Mutating a minibinder against a Mesorhizobium DUF551 protein

The target is a DUF551 domain-containing protein from Mesorhizobium.

Target sequence: MPLRLVIENATAEELARGVAAAEAVFESSEISCEDAMSGLLAVELWDMKGFPEDAEPSEEQDAAATVWFKAERAACEACCAGWPEDKVVRAHRVLGIGPVEPKVKTANLATWPDRQRRYREIIKRLETATGPDRQLDIDICYVMGWVNEPGTPEEAAELGLPYLTGNLAEVAAITEKSLQGWTIEIDQNLCDARVIEPERDEDNDDHMSVAAWRCPDGYLHMEKPPANTAIALTLAAMRLQADSFLPQAW

Starting binder: MRILRDFDGNRYEVDTELELIQPDGEVVTVDIDAKSPEEYIAAVFLLGVKGYRFTESAAEKLEEFAEMAEDNGDYRSASRLEFLISRFR

Folding the sequences together gives this model.
């Protein structure tokens, strides 16, 4: 069963180098990639509430899962060797099992780097915005695929496009619709916003939280807060979208 | 058909009724009660570990789900679904 490596902006040669590095880890560990994936899934099954206690991972399954993580790290390091930091894409560094060559549908992978670049460009504009910016609203709608081409503020008014940088109520409504079950937190004093993953059960406190500028771990995306709370929430949603390897959440 | 939702809120319309071969050789229909691709994969993996195997119909449904995951850029789920097909077919 072939290994598959997905890394944004990687050439075929770089991906092959990464796969070879992962294969070397499995060979030296004397654990097949299939057995390592079985160990990984057993560990992940154990972490899920509601699965039987008799599925607790053995020491062998824990060791196999560790080999998988080592192989993934080796693949990513080998593939990205010599890359400048601005080339690295966090959301798409995935080691998996599957066809060595992409299927015809995975040829759409060639469009993914352009979308991620556009999301990061929007994020930078939101970070530097000084207030409501109607052209920025329009450009976000275009990048998100809500309109077919960029327009003028006059055209946007005729289409009724949302005021993403100027109207917190509109951004919140869109976010509630798109991220059903997620919690939206607004801090007007800090001019911050968060979108928080729903908890799977009351015992699980490990859930995703994406903030406009103050991360839950204490890291600051920005030295200054966003210009207003509408921008803060839009920025949190765009950061979530940019960190995802999925086509669209928001 | 059920609607599954991933971490980013993307919707998957998935046929969760799988025709599986029990360890004794009898074929049964199992409805996978999952709300996300991760839960679906875990539930199917547990069945495979217990000795269940896929009919051709079940394998086709997993392949269709893997293709939807691929199209949405969920390469992690797509790879895990392909692994399940290979391991338990």
């Amino acid at each position: 069963m072939p290994l598959r490596l997905v890394i944004e902006n990687a050439t075929a040669e770089e991906l092959a180098r990464g796969v070879a590095a992962a294969e070397a880890v499995f060979e030296s560990s004397e654990i097949s990639c299939e057995d390592a994936m079985s160990g990984l899934l057993a560990v992940e099954l154990w972490d899920m509430k509601g699965f039987p206690e008799d599925a607790e991972p053995s020491e062998e399954q824990d060791a196999a899962a560790t080999v998988w993580f080592k192989a993934e790290r080796a693949a990513c390091e080998a593939c990205c060797a010599g890359w400048p930091e601005d080339k690295v894409v966090r959301a798409h560094r995935v080691l998996g099992i599957g066809p060595v060559e992409p299927k015809v549908k995975t040829a759409n992978l060639a469009t993914w780097p352009d979308r991620q670049r556009r999301y990061r460009e929007i994020i930078k504009r939101l970070e530097t915005a000084t207030g409501p910016d109607r052209q920025l609203d329009i450009d976000i709608c275009y990048v998100m695929g809500w309109v077919n081409e960029p327009g003028t503020p006059e055209e946007a008014a005729e289409l009724g496009l949302p005021y993403l940088t100027g109207n917190l109520a509109e951004v919140a409504a869109i976010t509630e619709k798109s991220l059903q079950g997620w919690t939206i937190e607004i801090d007007q004093n800090l001019c911050d916003a968060r979108v928080i993953e729903p908890e799977r059960d009351e015992d699980n406190d490990d859930h995703m939280s994406v903030a406009a500028w103050r991360c839950p771990d204490g890291y600051l995306h920005m030295e200054k807060p966003p210009a207003n709370t509408a921008i803060a929430l839009t920025l949190a949603a765009m950061r979530l979208q940019a960190d995802s390897f999925l086509p669209q959440a928001w | 058909m059920r609607i599954l939702r991933d971490f980013d809120g993307n919707r998957y319309e998935v046929d969760t009724e799988l025709e599986l071969i029990q360890p004794d050789g009898e074929v049964v229909t199992v409805d996978i009660d999952a709300k996300s691709p991760e839960e679906y994969i875990a539930a199917v993996f547990l069945l495979g570990v217990k000795g269940y195997r896929f009919t051709e119909s079940a394998a086709e449904k997993l392949e269709e789900f893997a293709e939807m995951a691929e199209d949405n850029g969920d390469y992690r789920s797509a790879s895990r679904l392909e692994f399940l097909i290979s391991r338990f077919r």

Every structure and every effect on binding described here is a computer prediction, not a measurement.

What happens when the starting binder gets N to Q at position 10 and R to L at position 87? N10 has no stable contact with the target, while R87, on the binder's third helix, forms a salt bridge with target D35.

Prediction: The pair is predicted to be harmless, with no real gain, so the starting design stays. The binder shifts, Q10 finds no partner, and L87 only grazes target S38. The salt bridge seems dispensable in this mutant, perhaps because new contacts elsewhere compensate.

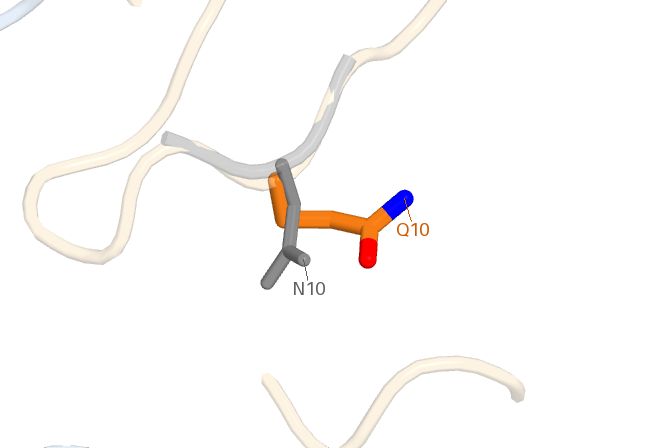
N to Q at position 10, with the old side chain gray and the new one orange; target residues, blue in close-ups, are too distant to appear here. The close-ups each come from a single predicted structure, whose polar contacts are dashed; the text counts only contacts that most of the models share.

What about E to R at position 38, on the binder's first helix? The glutamate just brushes target M48.

Prediction: Predicted affinity rises, and this becomes the best design so far. The binder repositions, with its R38 and E39 both resting against target M48. A long, positive side chain may suit this spot because the target's acidic E44 and D47 lie nearby.

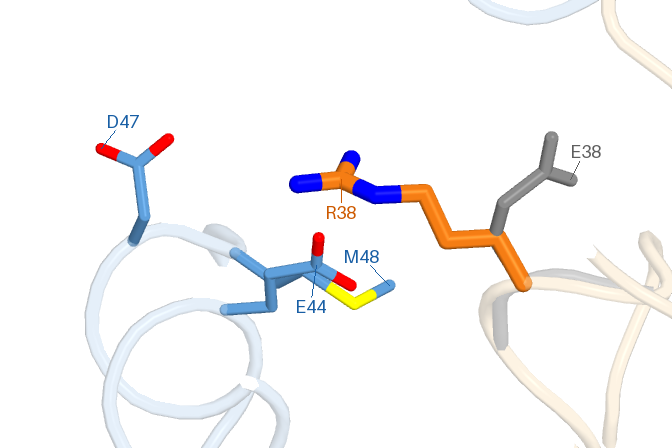
E to R at position 38, with target E44, D47 and M48.

How does the binder respond to F to K at position 7 together with S to L at position 86? F7, in a loop, lies against target W112 and S244, and S86 touches target M1.

Prediction: This mutant is expected to be a far weaker binder and is dropped. It has no reliable bound structure, so contacts cannot explain the loss, and neither mutation can be blamed alone.

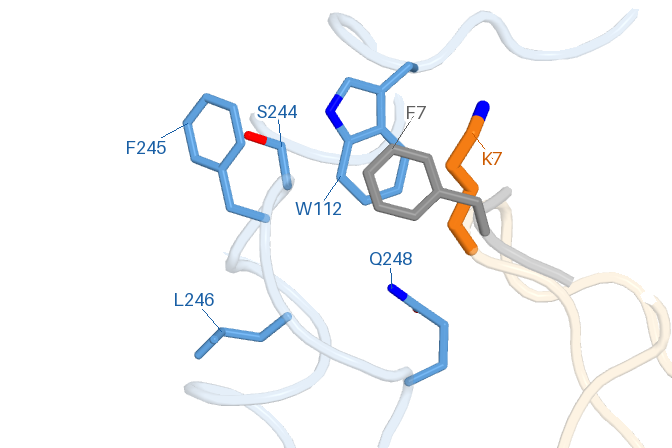
F to K at position 7, with target W112, S244, F245, L246 and Q248.

What does F to L at position 45 do? This phenylalanine, on the binder's first helix, sits against S38, L41 and A42 of a target helix.

Prediction: The mutation is predicted to diminish binding sharply, so F45 stays. The mutant cannot be placed on the target with confidence. Leucine is also hydrophobic, but it may be too small to cover the surface that the flat ring does.

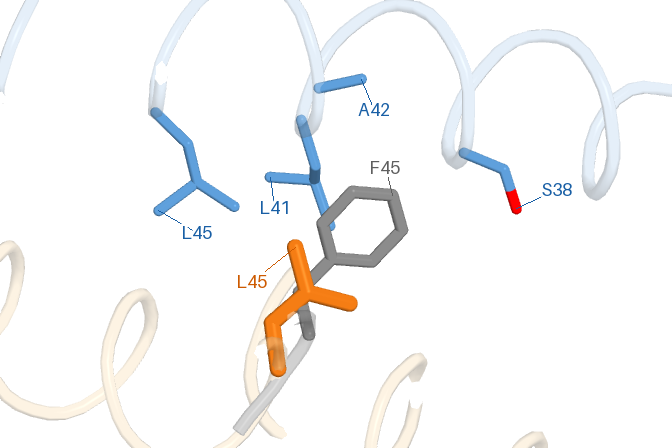
F to L at position 45, with target S38, L41, A42 and L45.

And F to Y at position 45? This adds a hydroxyl to the ring that meets target S38, L41 and A42.

Prediction: Predicted affinity falls, and the binder keeps F45. The tyrosine hydrogen bonds to the backbone of target S38 and touches L41, A42 and L45, but the binder moves and loses contacts with target W112 and P52. In this design, accommodating the hydroxyl may cost more than its bond returns.

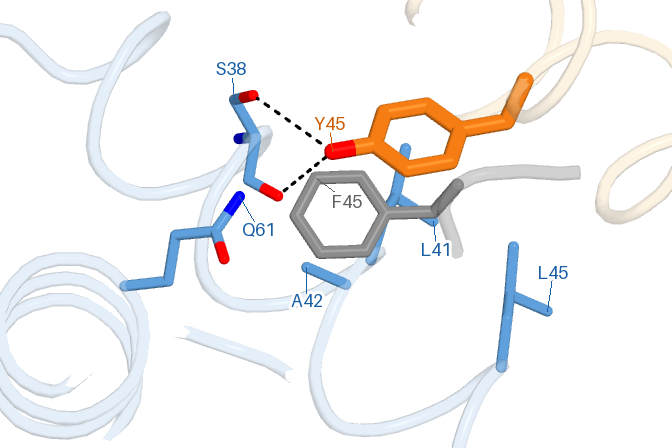
F to Y at position 45, with target S38, L41, A42, L45 and Q61.

How about F to I at position 45, which swaps the ring on that same target patch for a branched side chain?

Prediction: The swap is predicted to be very harmful and is discarded. No dependable binding arrangement emerges. Together with the leucine mutant, this suggests that the site needs an aromatic ring's size and shape as well as its hydrophobicity.

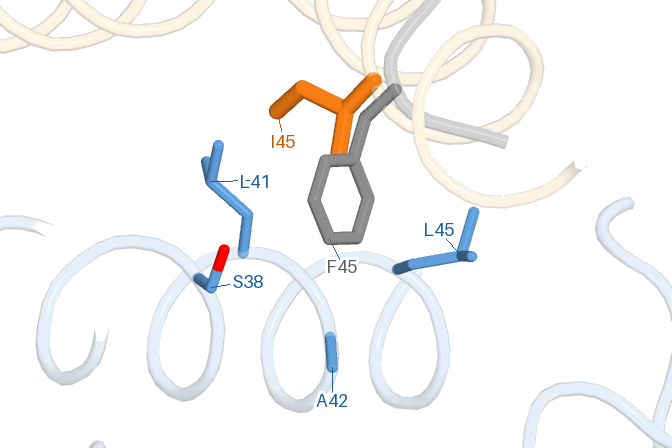
F to I at position 45, with target S38, L41, A42 and L45.

What follows from F to N at position 83? From the binder's third helix, F83 nestles among target E34, M37, S38 and L41.

Prediction: Predicted affinity falls steeply, so F83 remains. The mutant's placement is uncertain, but a small polar amide is probably a poor substitute for a ring against the target's greasy M37 and L41.

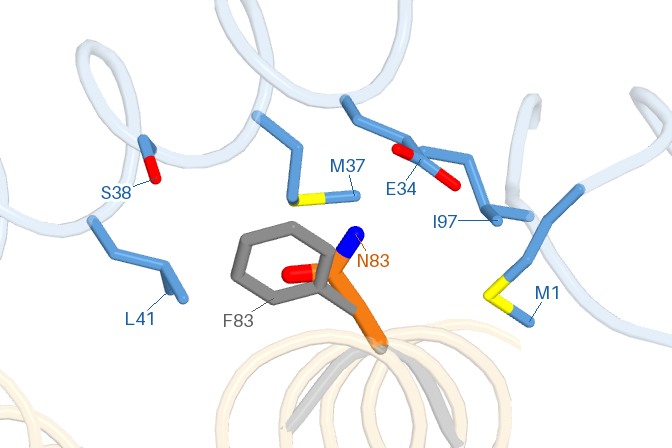
F to N at position 83, with target M1, E34, M37, S38, L41 and I97.

What is the effect of R to M at position 87, where the arginine pairs with target D35?

Prediction: A much weaker binder is expected, with no trustworthy bound structure, and R87 is kept. Losing the salt bridge may contribute, but it cannot be the whole story, since leucine was tolerated here alongside Q10 in the starting design. The particular replacement or the surrounding sequence may matter too.

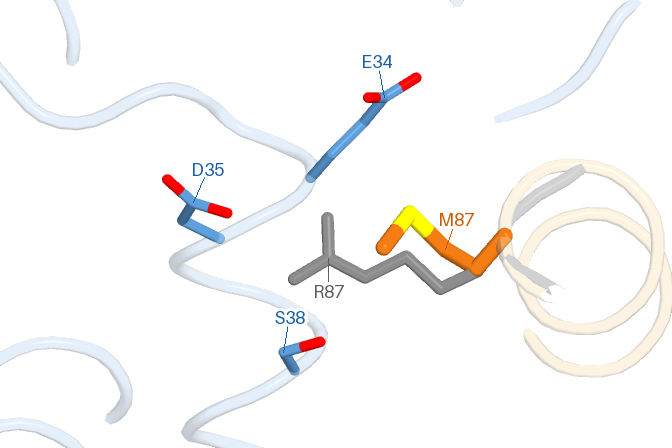
R to M at position 87, with target E34, D35 and S38.

What comes of S to Y at position 86, where the serine touches target M1?

Prediction: Predicted affinity holds steady, and the serine stays. Y86 reaches target E34 as well as M1, and binder E67 gains a salt bridge with target K103. There seems to be room for a large side chain, but little reward.

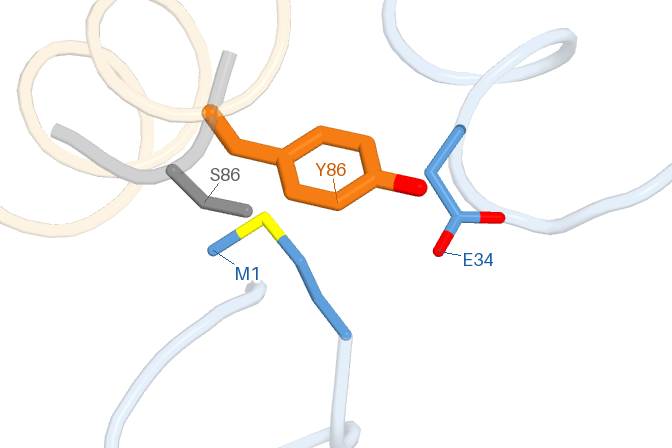
S to Y at position 86, with target M1 and E34.

What if F to E at position 7 is combined with A to L at position 42? F7 contacts target W112 and S244, while binder A42, on the first helix, meets target M48 and F51.

Prediction: The combination is predicted to boost binding and becomes the best design so far. E7 only skims target F245, L246 and P247, whereas L42 settles among target L41, E44, L45 and M48. Binder R38 trades target M48 for a salt bridge with E44. Leucine filling a largely hydrophobic patch is a plausible cause, although neither mutation is tested alone.

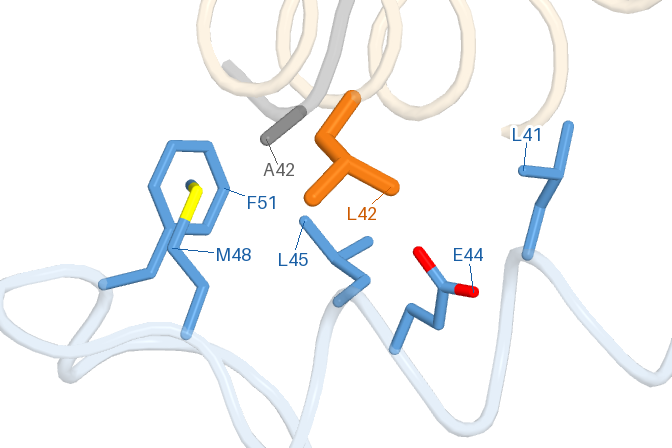
A to L at position 42, with target L41, E44, L45, M48 and F51.

How does R to L at position 38 fare, now that the arginine pairs with target E44?

Prediction: Binding is expected to be about the same, so R38 is retained. The leucine leans on target M48, and that hydrophobic contact may offset the lost salt bridge.

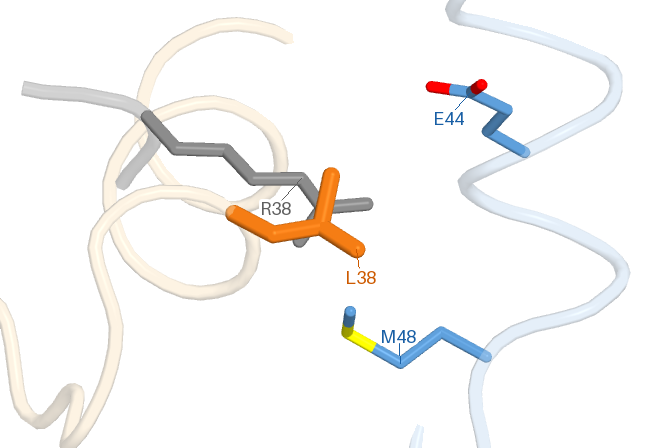
R to L at position 38, with target E44 and M48.

What about R to N at position 11 plus F to Y at position 45? R11, on the binder's second strand, grazes target W146, and F45 still covers target S38, L41 and A42.

Prediction: These mutations are predicted to be harmless but no better, and are not carried forward. N11 has no lasting contact. With the binder shifted, Y45 hydrogen bonds to both the backbone and side chain of target S38. That extra bonding may help pay for the hydroxyl this time, though the rest of the sequence also differs.

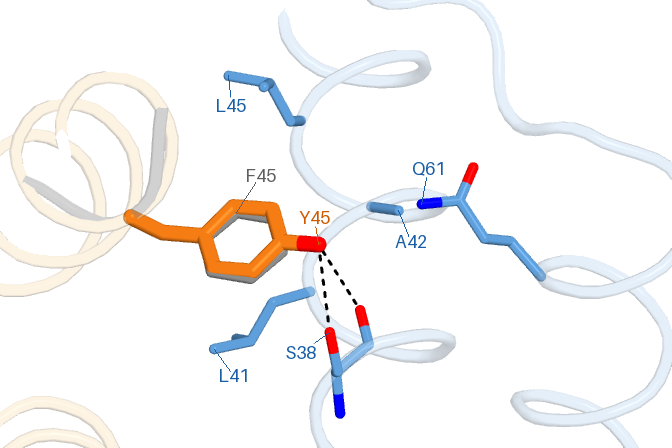
F to Y at position 45, with target S38, L41, A42, L45 and Q61.

What does D to F at position 8 do? This aspartate, in a binder loop, makes only glancing contact with target P247.

Prediction: The mutation is predicted to be helpful, making this the best design so far. The binder adjusts its position, and F8 lies against target H92. A ring probably offers the histidine a broader packing surface than a short, charged side chain can.

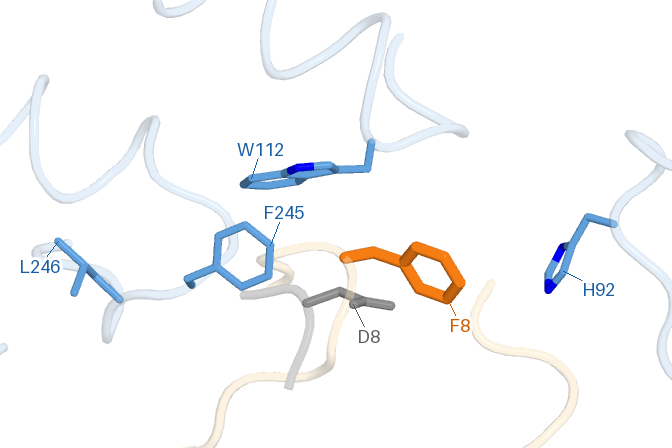
D to F at position 8, with target H92, W112, F245 and L246.

What happens with E to N at position 67, on the binder's second helix? The glutamate lightly touches target K103.

Prediction: Predicted affinity hardly moves, and E67 stays. The binder shifts, but N67 is just as loosely engaged with K103, suggesting that this position contributes little.

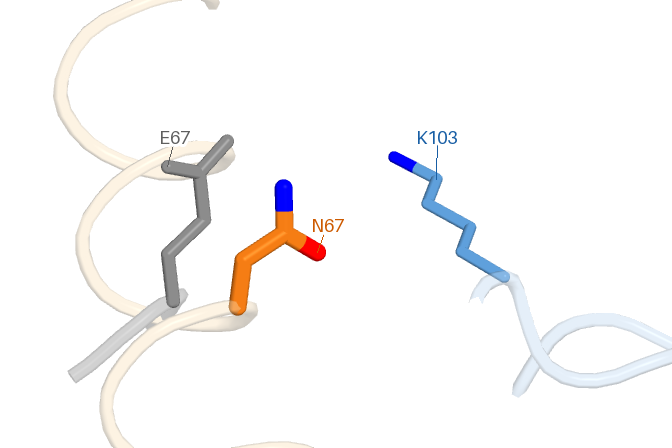
E to N at position 67, with target K103.

And D to Q at position 71, on the same helix, where the aspartate rests on target K105?

Prediction: The mutation is predicted to be neutral and is left out. Q71 contacts target V104 instead, apparently exchanging one contact on that loop for another of similar worth.

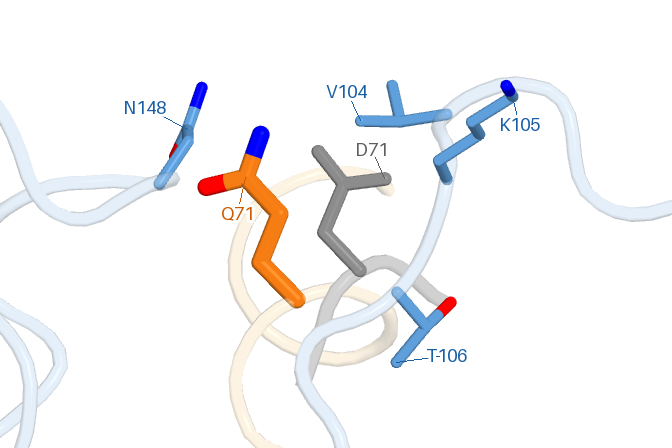
D to Q at position 71, with target V104, K105, T106 and N148.

What results from I to K at position 3 with L to Y at position 46? I3, on the binder's first strand, has no regular target partner, while L46, on its first helix, touches target L45.

Prediction: This mutant is expected to bind about equally well and is not adopted. K3 remains unengaged. Y46 contacts target L45 and P52 and hydrogen bonds to D54, which also pairs with binder K50. These polar bonds may do little more than replace bonds to water.

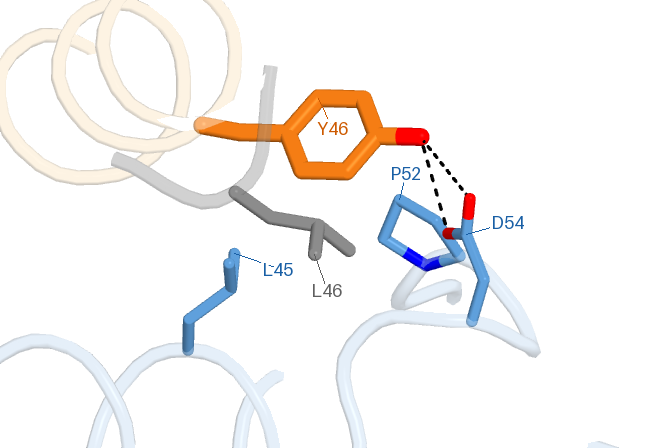
L to Y at position 46, with target L45, P52 and D54.

The best design overall carries F to E at position 7, D to F at position 8, E to R at position 38 and A to L at position 42. It is expected to be a far stronger binder than the start, and its interface is modelled with confidence.

Final binder: MRILRDEFGNRYEVDTELELIQPDGEVVTVDIDAKSPREYILAVFLLGVKGYRFTESAAEKLEEFAEMAEDNGDYRSASRLEFLISRFR

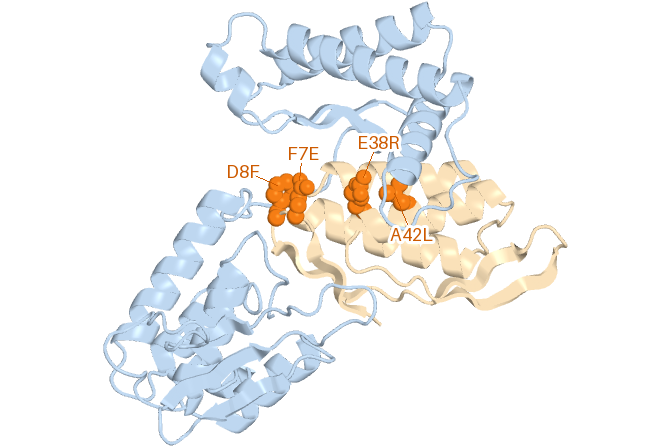
The final complex, with the target pale blue, the binder pale orange and side chains that differ from the start as orange spheres.

The predictions favor a binder that covers the target helix running from E34 to L45 with large hydrophobic side chains. Binder positions 45 and 83 do best with phenylalanine, and leucines at 42 and 46 extend that surface. Around it, binder R38 and R80 pair with target E44, R87 with target D35, and E70 with target R4, although leucine serves about as well at 38. Phenylalanine is also favored at binder position 8, against target H92.

The predictions argue against leucine or isoleucine at binder position 45, asparagine at 83, methionine at 87, glutamate at 38, and lysine at 7 combined with leucine at 86. Tyrosine at 45 is at best neutral, and the extra contacts that tyrosine makes at 46 or 86 bring no predicted gain.